The target is a SinR family protein from Pasteurellaceae.

Target sequence: MKNYLISYDLHSPHQDYSSLINKIKTAPYWAKVNDSAWFIKSPLTTMQIVNQLEQEIDHNDVVFVAEMSSCGWSKSLDQDVQSFIFNNWNA

Starting antibody Fv, with VH and VL each numbered sequentially: VH: QVQLVQSGAEVKKPGSSVKVSCKASGGTFGSVVVNWVRQAPGQGLEWMGGIFHFSGTANYAQKFQGRVTITADKSTSTAYMELSSLRSEDTAVYYCAREIDLDYVPKIAADVWGQGTTVTVSS VL: QSVLTQPPSASGTPGQRVTISCSGSSSIIGRNGVNWYQQLPGTAPKLLIYDNNRRPSGVPDRFSGSKSGTSASLAISGLQSEDEADYYCAAPGATPTLRVFGGGIKLTVL

Predicted structure:
Amino acid sequence: MKNYLISYDLHSPHQDYSSLINKIKTAPYWAKVNDSAWFIKSPLTTMQIVNQLEQEIDHNDVVFVAEMSSCGWSKSLDQDVQSFIFNNWNA
Amino acid sequence: QVQLVQSGAEVKKPGSSVKVSCKASGGTFGSVVVNWVRQAPGQGLEWMGGIFHFSGTANYAQKFQGRVTITADKSTSTAYMELSSLRSEDTAVYYCAREIDLDYVPKIAADVWGQGTTVTVSS
Amino acid sequence: QSVLTQPPSASGTPGQRVTISCSGSSSIIGRNGVNWYQQLPGTAPKLLIYDNNRRPSGVPDRFSGSKSGTSASLAISGLQSEDEADYYCAAPGATPTLRVFGGGIKLTVL
């Protein structure tokens, strides 16, 4: 499986984005990095992931998916997220 | 406050099917997996499968692949487990269990369990 | 056969500290958080410990968990008669969509 960063920019403050979040949580491994960024592991390609996530957002919202060769974080990252990424990076 | 209420006990003949329901009361299942776990008399806990209730995506233990179907109805907050081609070995208590609903990472730990449904398979 | 291995039984006397174990592979216990369930006779399992060492609300602090390498442990201090139950370890399987239970351990309080 490959390691991905999902980043989004959501522009509809009255819209319920729970379907986007739940779609991200369908990935085999997921962790919330910040309010608009997620780590996942997936067998899918970047564009396959984008196509799935686009179904859950409006046309003026942005989603970006990057395959990562490495990542790092500041001390203030949630401790459970730090442990999750570290422990599952090579899974 | 969330409770899982399962359907009542069933007595079945070999070769038939059983469908057990699991309803969330006092809340919803949340955005987490609902597991089905069985326990034969005097035996340990055995995971059968689980469903991500929101998406309806189900996963099964290899042992039950092809005989078990796990489904969900979001409108009624109810999950179902159907086991077909019943045998005497399928006599067990069947539990549903909801995983912890956390925002940051999956913990994959079941914090709320149904009361169990006894299924007896006898000729 | 069994992905998670537990001894079949353990015993202790009131007030003792008892430790029960669970072992598995590096891909199961080594990488994943281990959960512990208590099952009193005739009842549904109850979550005692999750993610190796975390207690849900309402679980007394005399229950503690730890993990070292491919071995996980549940410790019960100040053993009480009501602690007589079956105890199961559990973890995600080799793929993250699977769940695995240990065979269970019957704890007797003498």

All structures and outcomes here are computed predictions, and none comes from a binding measurement.

## Round 1: VH S31D and S55L, VL R31S

Combining VH S31D, VH S55L and VL R31S gives a poorer predicted binder than the start. In CDR-H1, VH Ser31 hydrogen-bonds to target Asn22, whereas the aspartate only rests against it. VH Leu55 in CDR-H2 makes fuller contact with target Thr26 than the serine did, while shortening VL Arg31 in CDR-L1 removes glancing contacts with target Asn87, Asn88 and Ala91. This round alone cannot apportion the blame.

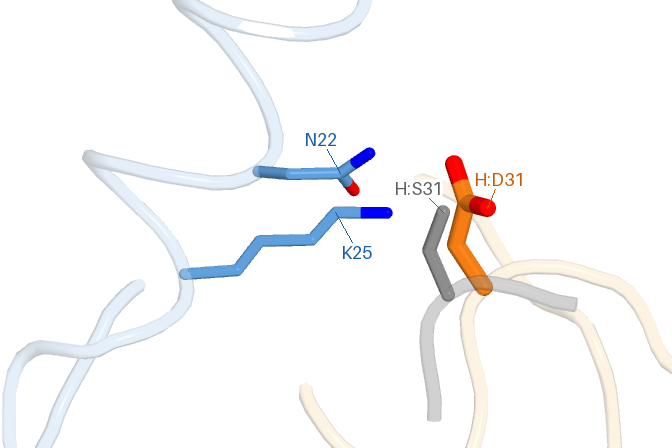
VH S31D beside target Asn22 and Lys25, with the old side chain in gray, the new one in orange and target residues in blue. Each close-up shows one of several predicted models, with close polar atoms joined by dashes; the text counts only contacts that most of the models share.

## Round 2: VH F52Y, V105W and P106W

With VH F52Y, V105W and P106W, the design is far less likely to bind than the start, by the model. Originally, VH Phe52 in CDR-H2 lies against target Lys25 and Thr26. In CDR-H3, VH Val105 nestles among target Ala31, Asp80, Val81 and Phe84, and VH Pro106 meets target Trp30 and Phe84. The variant cannot be placed reliably on the target, perhaps because two adjacent tryptophans overfill a surface that suits compact residues.

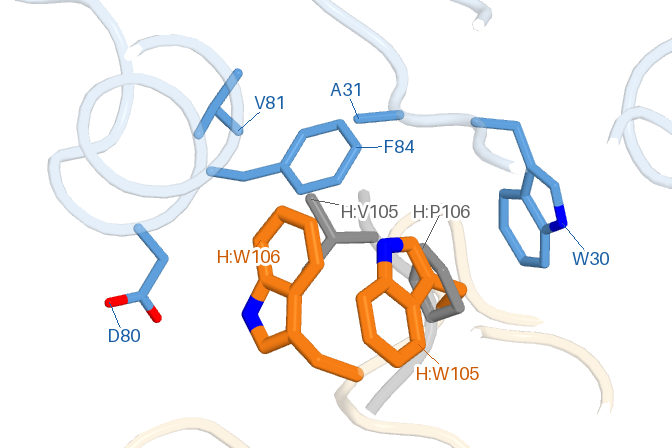
VH V105W and P106W with target Trp30, Ala31, Asp80, Val81 and Phe84.

## Round 3: VH F54V

VH F54V leaves predicted binding about the same, so the start remains the best design so far. VH Phe54 in CDR-H2 covers Ser19 and Asn22 on a target helix, and valine reaches only Asn22. Apparently neither the ring nor the Ser19 contact is essential.

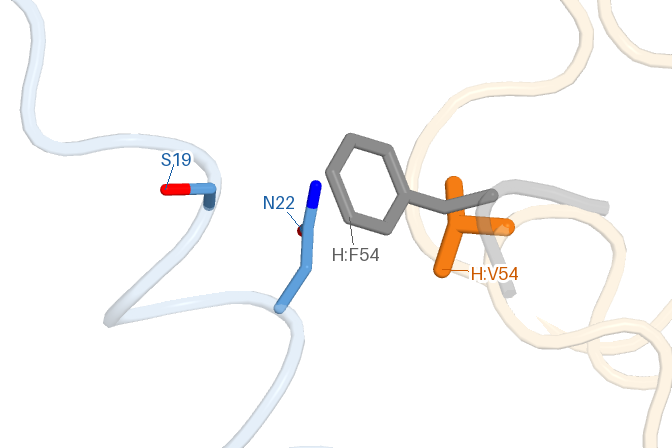
VH F54V next to target Ser19 and Asn22.

## Round 4: VH V105L

The VH V105L variant is inferior to the start by the score. Leucine touches the same target residues as valine, namely Ala31, Asp80, Val81 and Phe84, but neighbouring VH Tyr104 loses its packing against target Asp78 and Val81. The longer side chain probably fits only by nudging the loop, so a conservative substitution can exact its cost next door.

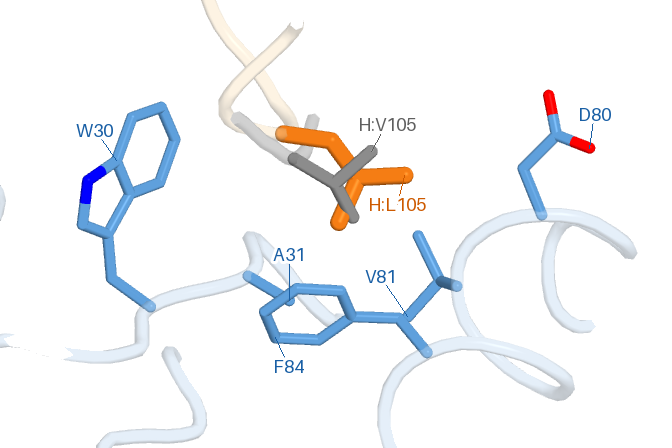
VH V105L among target Trp30, Ala31, Asp80, Val81 and Phe84.

## Round 5: VH S31D

On its own, VH S31D makes a poorer predicted binder than the start. The aspartate keeps the hydrogen bond to target Asn22 and also packs against it. Elsewhere, VH Tyr104 gains contact with target Lys32 and VL Arg31 with target Ala91, while VH Phe52 loses target Lys25. These shifts do not readily explain the decline, though the cost of partly desolvating a carboxylate might.

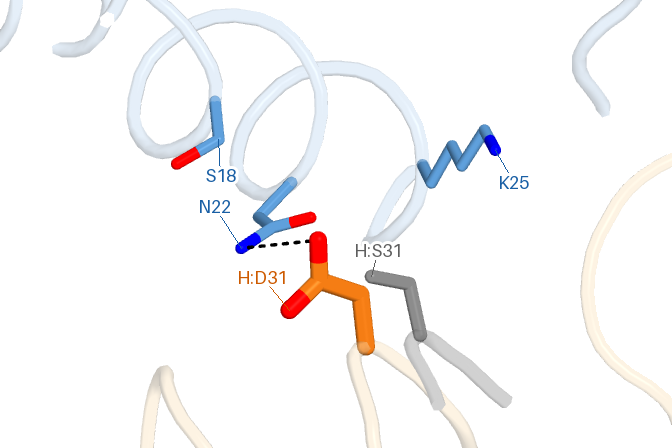
VH S31D with target Ser18, Asn22 and Lys25.

## Round 6: VH F54Y

By the score, VH F54Y is level with the start, and it is not kept. Like valine, tyrosine holds on to target Asn22 and gives up target Ser19. The position seems to accommodate an added hydroxyl without profiting from it.

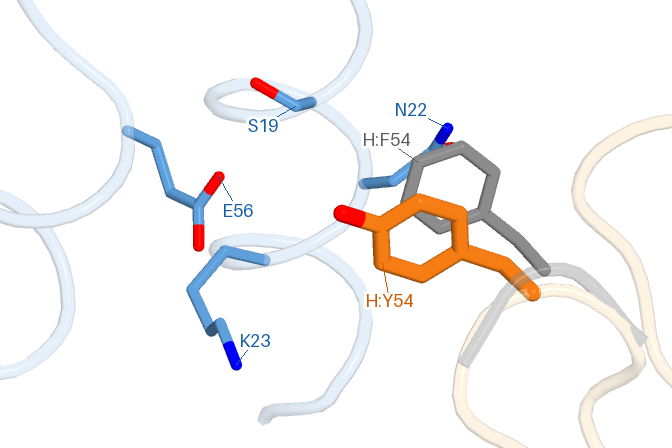
VH F54Y near target Ser19, Asn22, Lys23 and Glu56.

## Round 7: VH V105K

VH V105K yields a far poorer predicted binder than the start. Valine's seat on target Ala31, Asp80, Val81 and Phe84 gives way to a complex too uncertain to interpret. Target Asp80 might look like a partner for lysine, but the rest of the patch is nonpolar. Taken with the leucine result, this suggests a need for a side chain both short and hydrophobic.

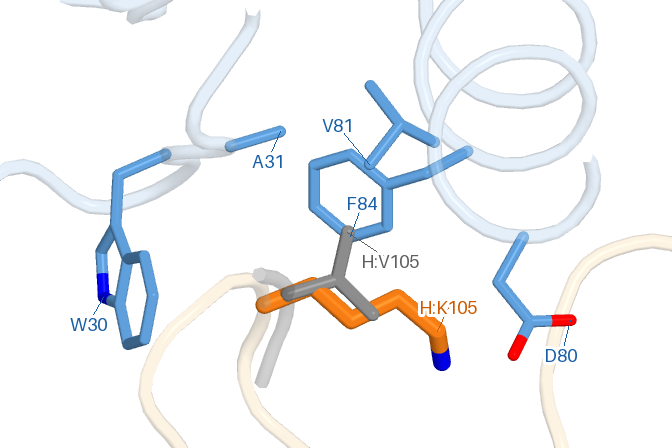
VH V105K with target Trp30, Ala31, Asp80, Val81 and Phe84.

## Round 8: VH S31I and K107R, VL R31S

Together, VH S31I, VH K107R and VL R31S make binding much less likely than for the start, by the model. Beforehand, VH Ser31 hydrogen-bonds to target Asn22, VH Lys107 in CDR-H3 forms a salt bridge with target Asp80, and VL Arg31 grazes the target's C-terminal end. Afterwards, no dependable arrangement emerges. Arginine preserves the charge but alters its reach and shape, and its effect cannot be separated from the other two.

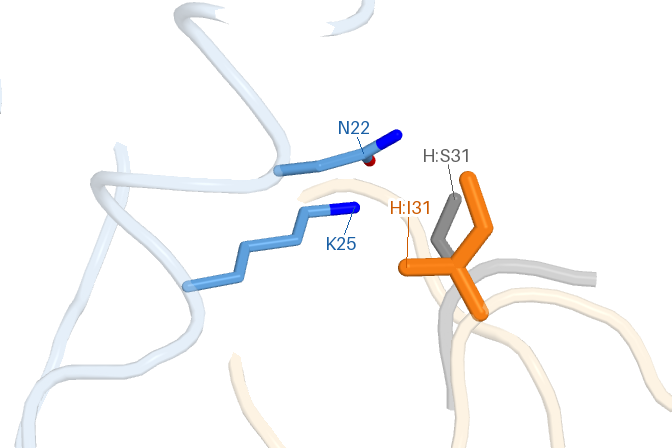
VH S31I beside target Asn22 and Lys25.

## Round 9: VH F52M and D103N, VL R54G

The design carrying VH F52M, VH D103N and VL R54G is far inferior to the start by the score. Of the original residues, VH Phe52 leans on target Lys25 and Thr26, VH Asp103 in CDR-H3 skims target Trp30, Lys32 and Trp38, and VL Arg54 in CDR-L2 forms a salt bridge with target Asp80. The variant has no trustworthy bound structure. Losing the arginine is a plausible contributor, since it may offset repulsion between VL Asp51 and target Asp80, but it is not tested alone.

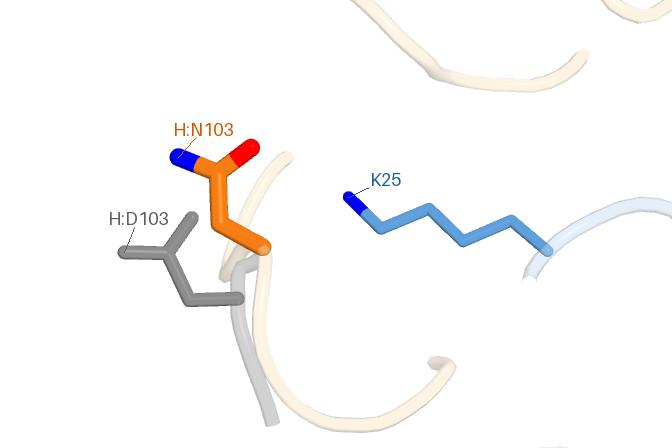
VH D103N shown with target Lys25.

## Round 10: VH F54N

VH F54N is a poorer predicted binder than the start. Asparagine retains contact with target Asn22 and loses target Ser19, just as valine and tyrosine do without penalty. The contacts therefore do not distinguish them, and the likelier explanation is that this position needs some nonpolar surface, which a small amide lacks.

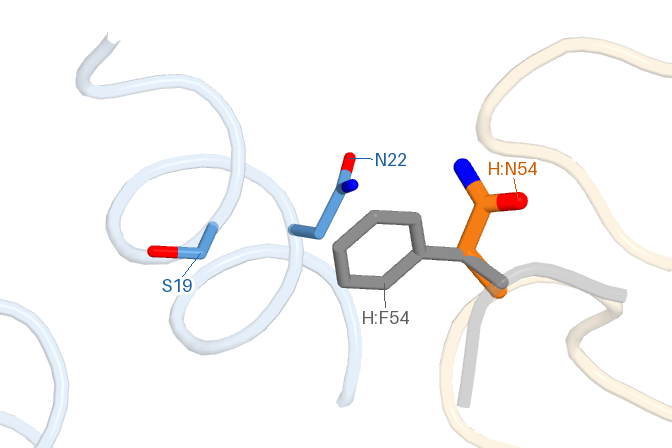
VH F54N alongside target Ser19 and Asn22.

## Round 11: VL P96G

The model rates VL P96G less likely to bind than the start, which is still the best design so far. VL Pro96 in CDR-L3 sits against target Pro28 and Tyr29, while glycine merely brushes Tyr29. Removing the ring takes away packing surface and may also loosen the loop.

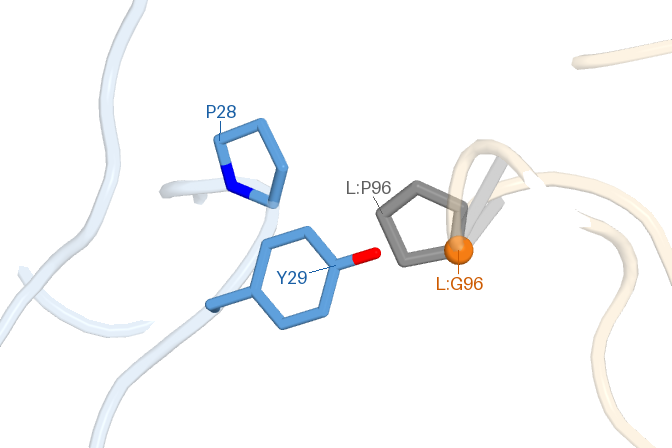
VL P96G opposite target Pro28 and Tyr29.

## Round 12: VH I108Y

VH I108Y produces a far better predicted binder and becomes the best design so far. VH Ile108 in CDR-H3 has no consistent target contact, but tyrosine hydrogen-bonds to the backbone of target Pro28 and packs against target Phe84. A ring tipped with a hydroxyl seems well suited to doing both at once.

The surroundings adjust too. VH Asp101 gains a salt bridge with target Lys25, VH Tyr104 packs against target Lys32, and VL Arg31 against target Ala91. Meanwhile VH Phe52 loses target Lys25 and VH Phe54 loses target Ser19, suggesting that more of the interface now rests on CDR-H3.

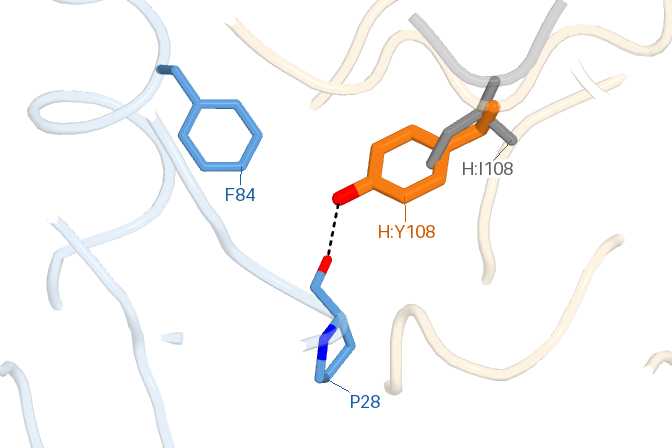
VH I108Y with target Pro28 and Phe84.

## Round 13: VH L102S

Added to VH I108Y, VH L102S is superior by the score and is carried forward. Both leucine and serine at this CDR-H3 position hydrogen-bond to target Lys25 through their backbone, so the contacts leave the gain unexplained. Possibly a polar residue is more comfortable here than a leucine with no target surface to cover.

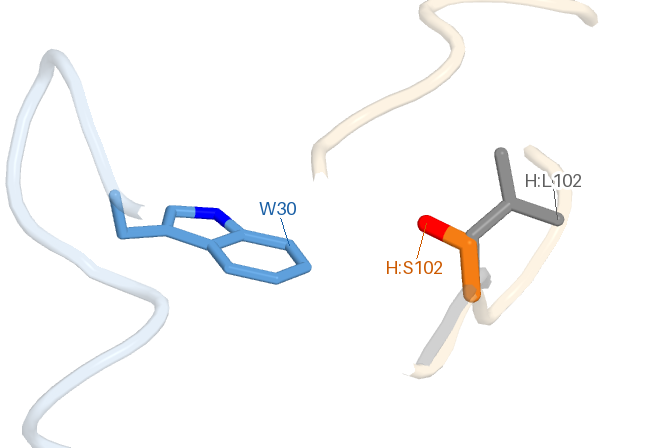
VH L102S shown with target Trp30.

## Round 14: VH S31G and F52I, VL T95S

VH S31G, VH F52I and VL T95S give a design more likely to bind than that of round 13, by the model, and all three are kept. VH Gly31 gives up the serine's packing on target Asn22 but hydrogen-bonds to it through the backbone. VH Ile52 takes over the phenylalanine's contact with target Thr26, and VH Phe54 gains target Lys23. Neither threonine nor serine at VL position 95 in CDR-L3 steadily engages the target. Smaller VH side chains may let the loops settle against the helix, though no single substitution can take the credit.

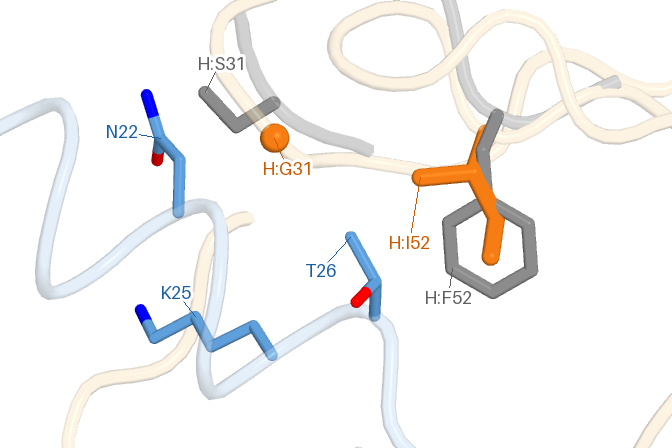
VH S31G and F52I with target Asn22, Lys25 and Thr26.

## Round 15: VH V32L and K107I, VL P96G

Against the round 14 design, VH V32L, VH K107I and VL P96G make a far poorer predicted binder. VH position 32 in CDR-H1 has no stable target contact before or after. VH Ile107 forfeits the lysine's salt bridge with target Asp80, and VL Gly96 trades packing on target Pro28 and Tyr29 for a faint touch on Tyr29. A new backbone hydrogen bond from VL Ser95 to target Tyr29 does not compensate. The glycine is unfavorable alone in round 11, and the missing salt bridge plausibly deepens the loss.

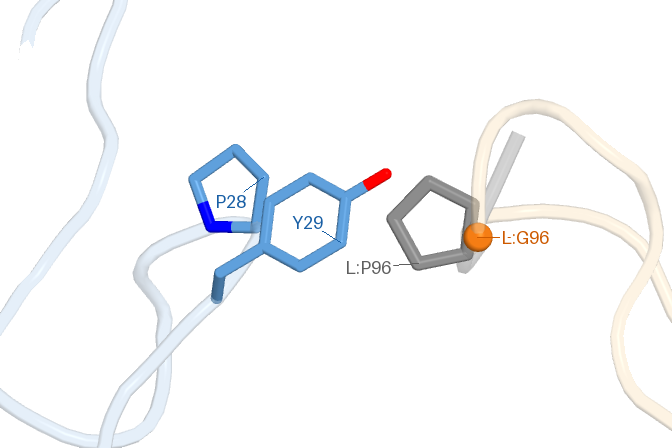
VL P96G beside target Pro28 and Tyr29.

## Round 16: VL R31Q

With VL R31Q, the design is about as likely to bind as the best so far, by the model, and the arginine stays. Its packing on target Asn88 and Ala91 is exchanged for a glutamine hydrogen bond to Asn88. The trade looks even, so positive charge seems dispensable here.

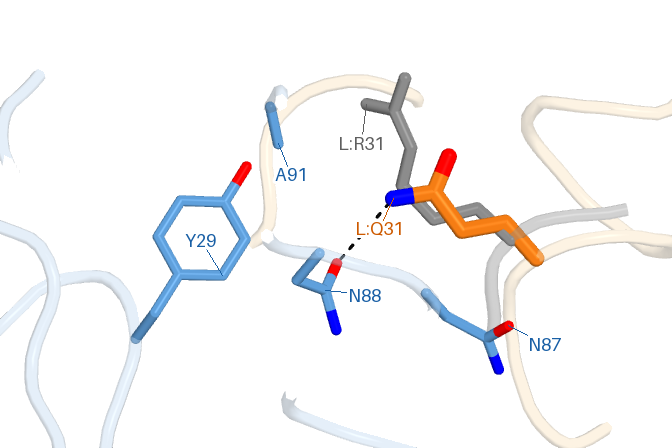
VL R31Q near target Tyr29, Asn87, Asn88 and Ala91.

## Round 17: VH G31S and S102D, VL P96A

Predicted binding hardly changes with VH G31S, VH S102D and VL P96A, and none is adopted. VH Ser31 again hydrogen-bonds to and packs against target Asn22, and VH Asp102 keeps the backbone bond to target Lys25. VL Ala96 loses target Pro28 but still lies against target Tyr29 and adds a backbone hydrogen bond to it. VH Tyr108 picks up packing on target Phe84 again, and VL Asn32 gains a hydrogen bond to target Asn88. Alanine may preserve packing that glycine cannot, although opposing effects could be cancelling.

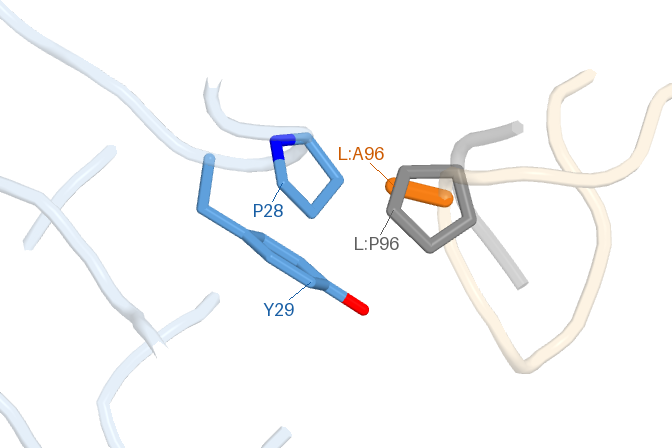
VL P96A with target Pro28 and Tyr29.

## Round 18: VH S102D

Taken alone, VH S102D is comparable to the best design so far by the score, and serine is retained. The backbone hydrogen bond to target Lys25 persists, with no new salt bridge from the aspartate. This fits the idea that the main chain does the work here and that either small polar side chain will serve.

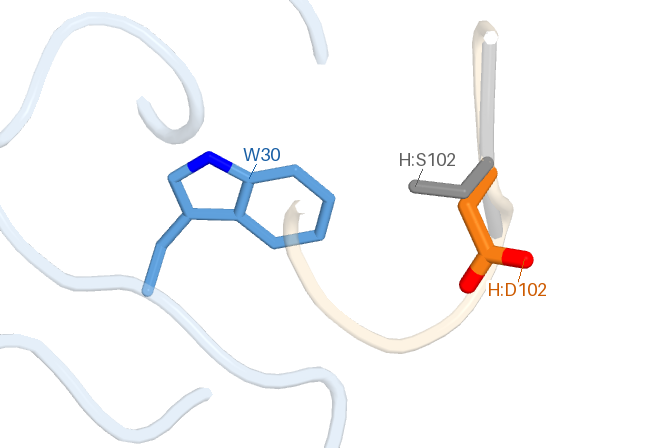
VH S102D shown with target Trp30.

## The best design and what the target wants

The best design overall is that of round 14, a far better predicted binder than the start, with a confidently modelled interface. It carries VH S31G, F52I, L102S and I108Y, plus VL T95S.

Final sequence: VH: QVQLVQSGAEVKKPGSSVKVSCKASGGTFGGVVVNWVRQAPGQGLEWMGGIIHFSGTANYAQKFQGRVTITADKSTSTAYMELSSLRSEDTAVYYCAREIDSDYVPKYAADVWGQGTTVTVSS VL: QSVLTQPPSASGTPGQRVTISCSGSSSIIGRNGVNWYQQLPGTAPKLLIYDNNRRPSGVPDRFSGSKSGTSASLAISGLQSEDEADYYCAAPGASPTLRVFGGGIKLTVL

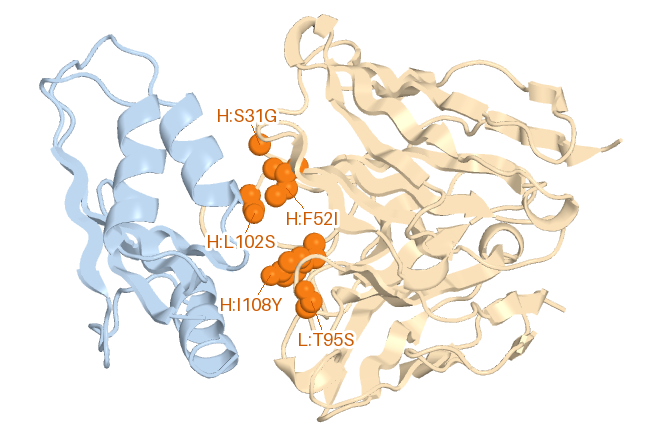
The whole final complex, with the target in pale blue, the binder in pale orange and side chains that differ from the start as orange spheres.

The predictions favor an interface built around CDR-H3. VH Tyr104 pairs backbone to backbone with target Lys32, while compact, nonpolar VH Val105 and Pro106 cover the patch formed by target Trp30, Ala31, Val81 and Phe84. Tyrosine at VH 108 gives the largest predicted gain from one substitution, although its contacts with target Pro28 and Phe84 are not steady features of the final model. Around this core, the favored design matches charges: VH Asp101 meets target Lys25, and VH Lys107 and VL Arg54 meet target Asp80.

Elsewhere, the predictions favor a small polar residue at VH 102, glycine or serine at VH 31, some nonpolar surface at VH 52 and 54, and proline, or possibly alanine, at VL 96. They argue against longer or charged side chains at VH 105, aspartate at VH 31, asparagine at VH 54 and glycine at VL 96. Disturbing either partner of target Asp80 also looks risky, though that evidence comes only from combined substitutions.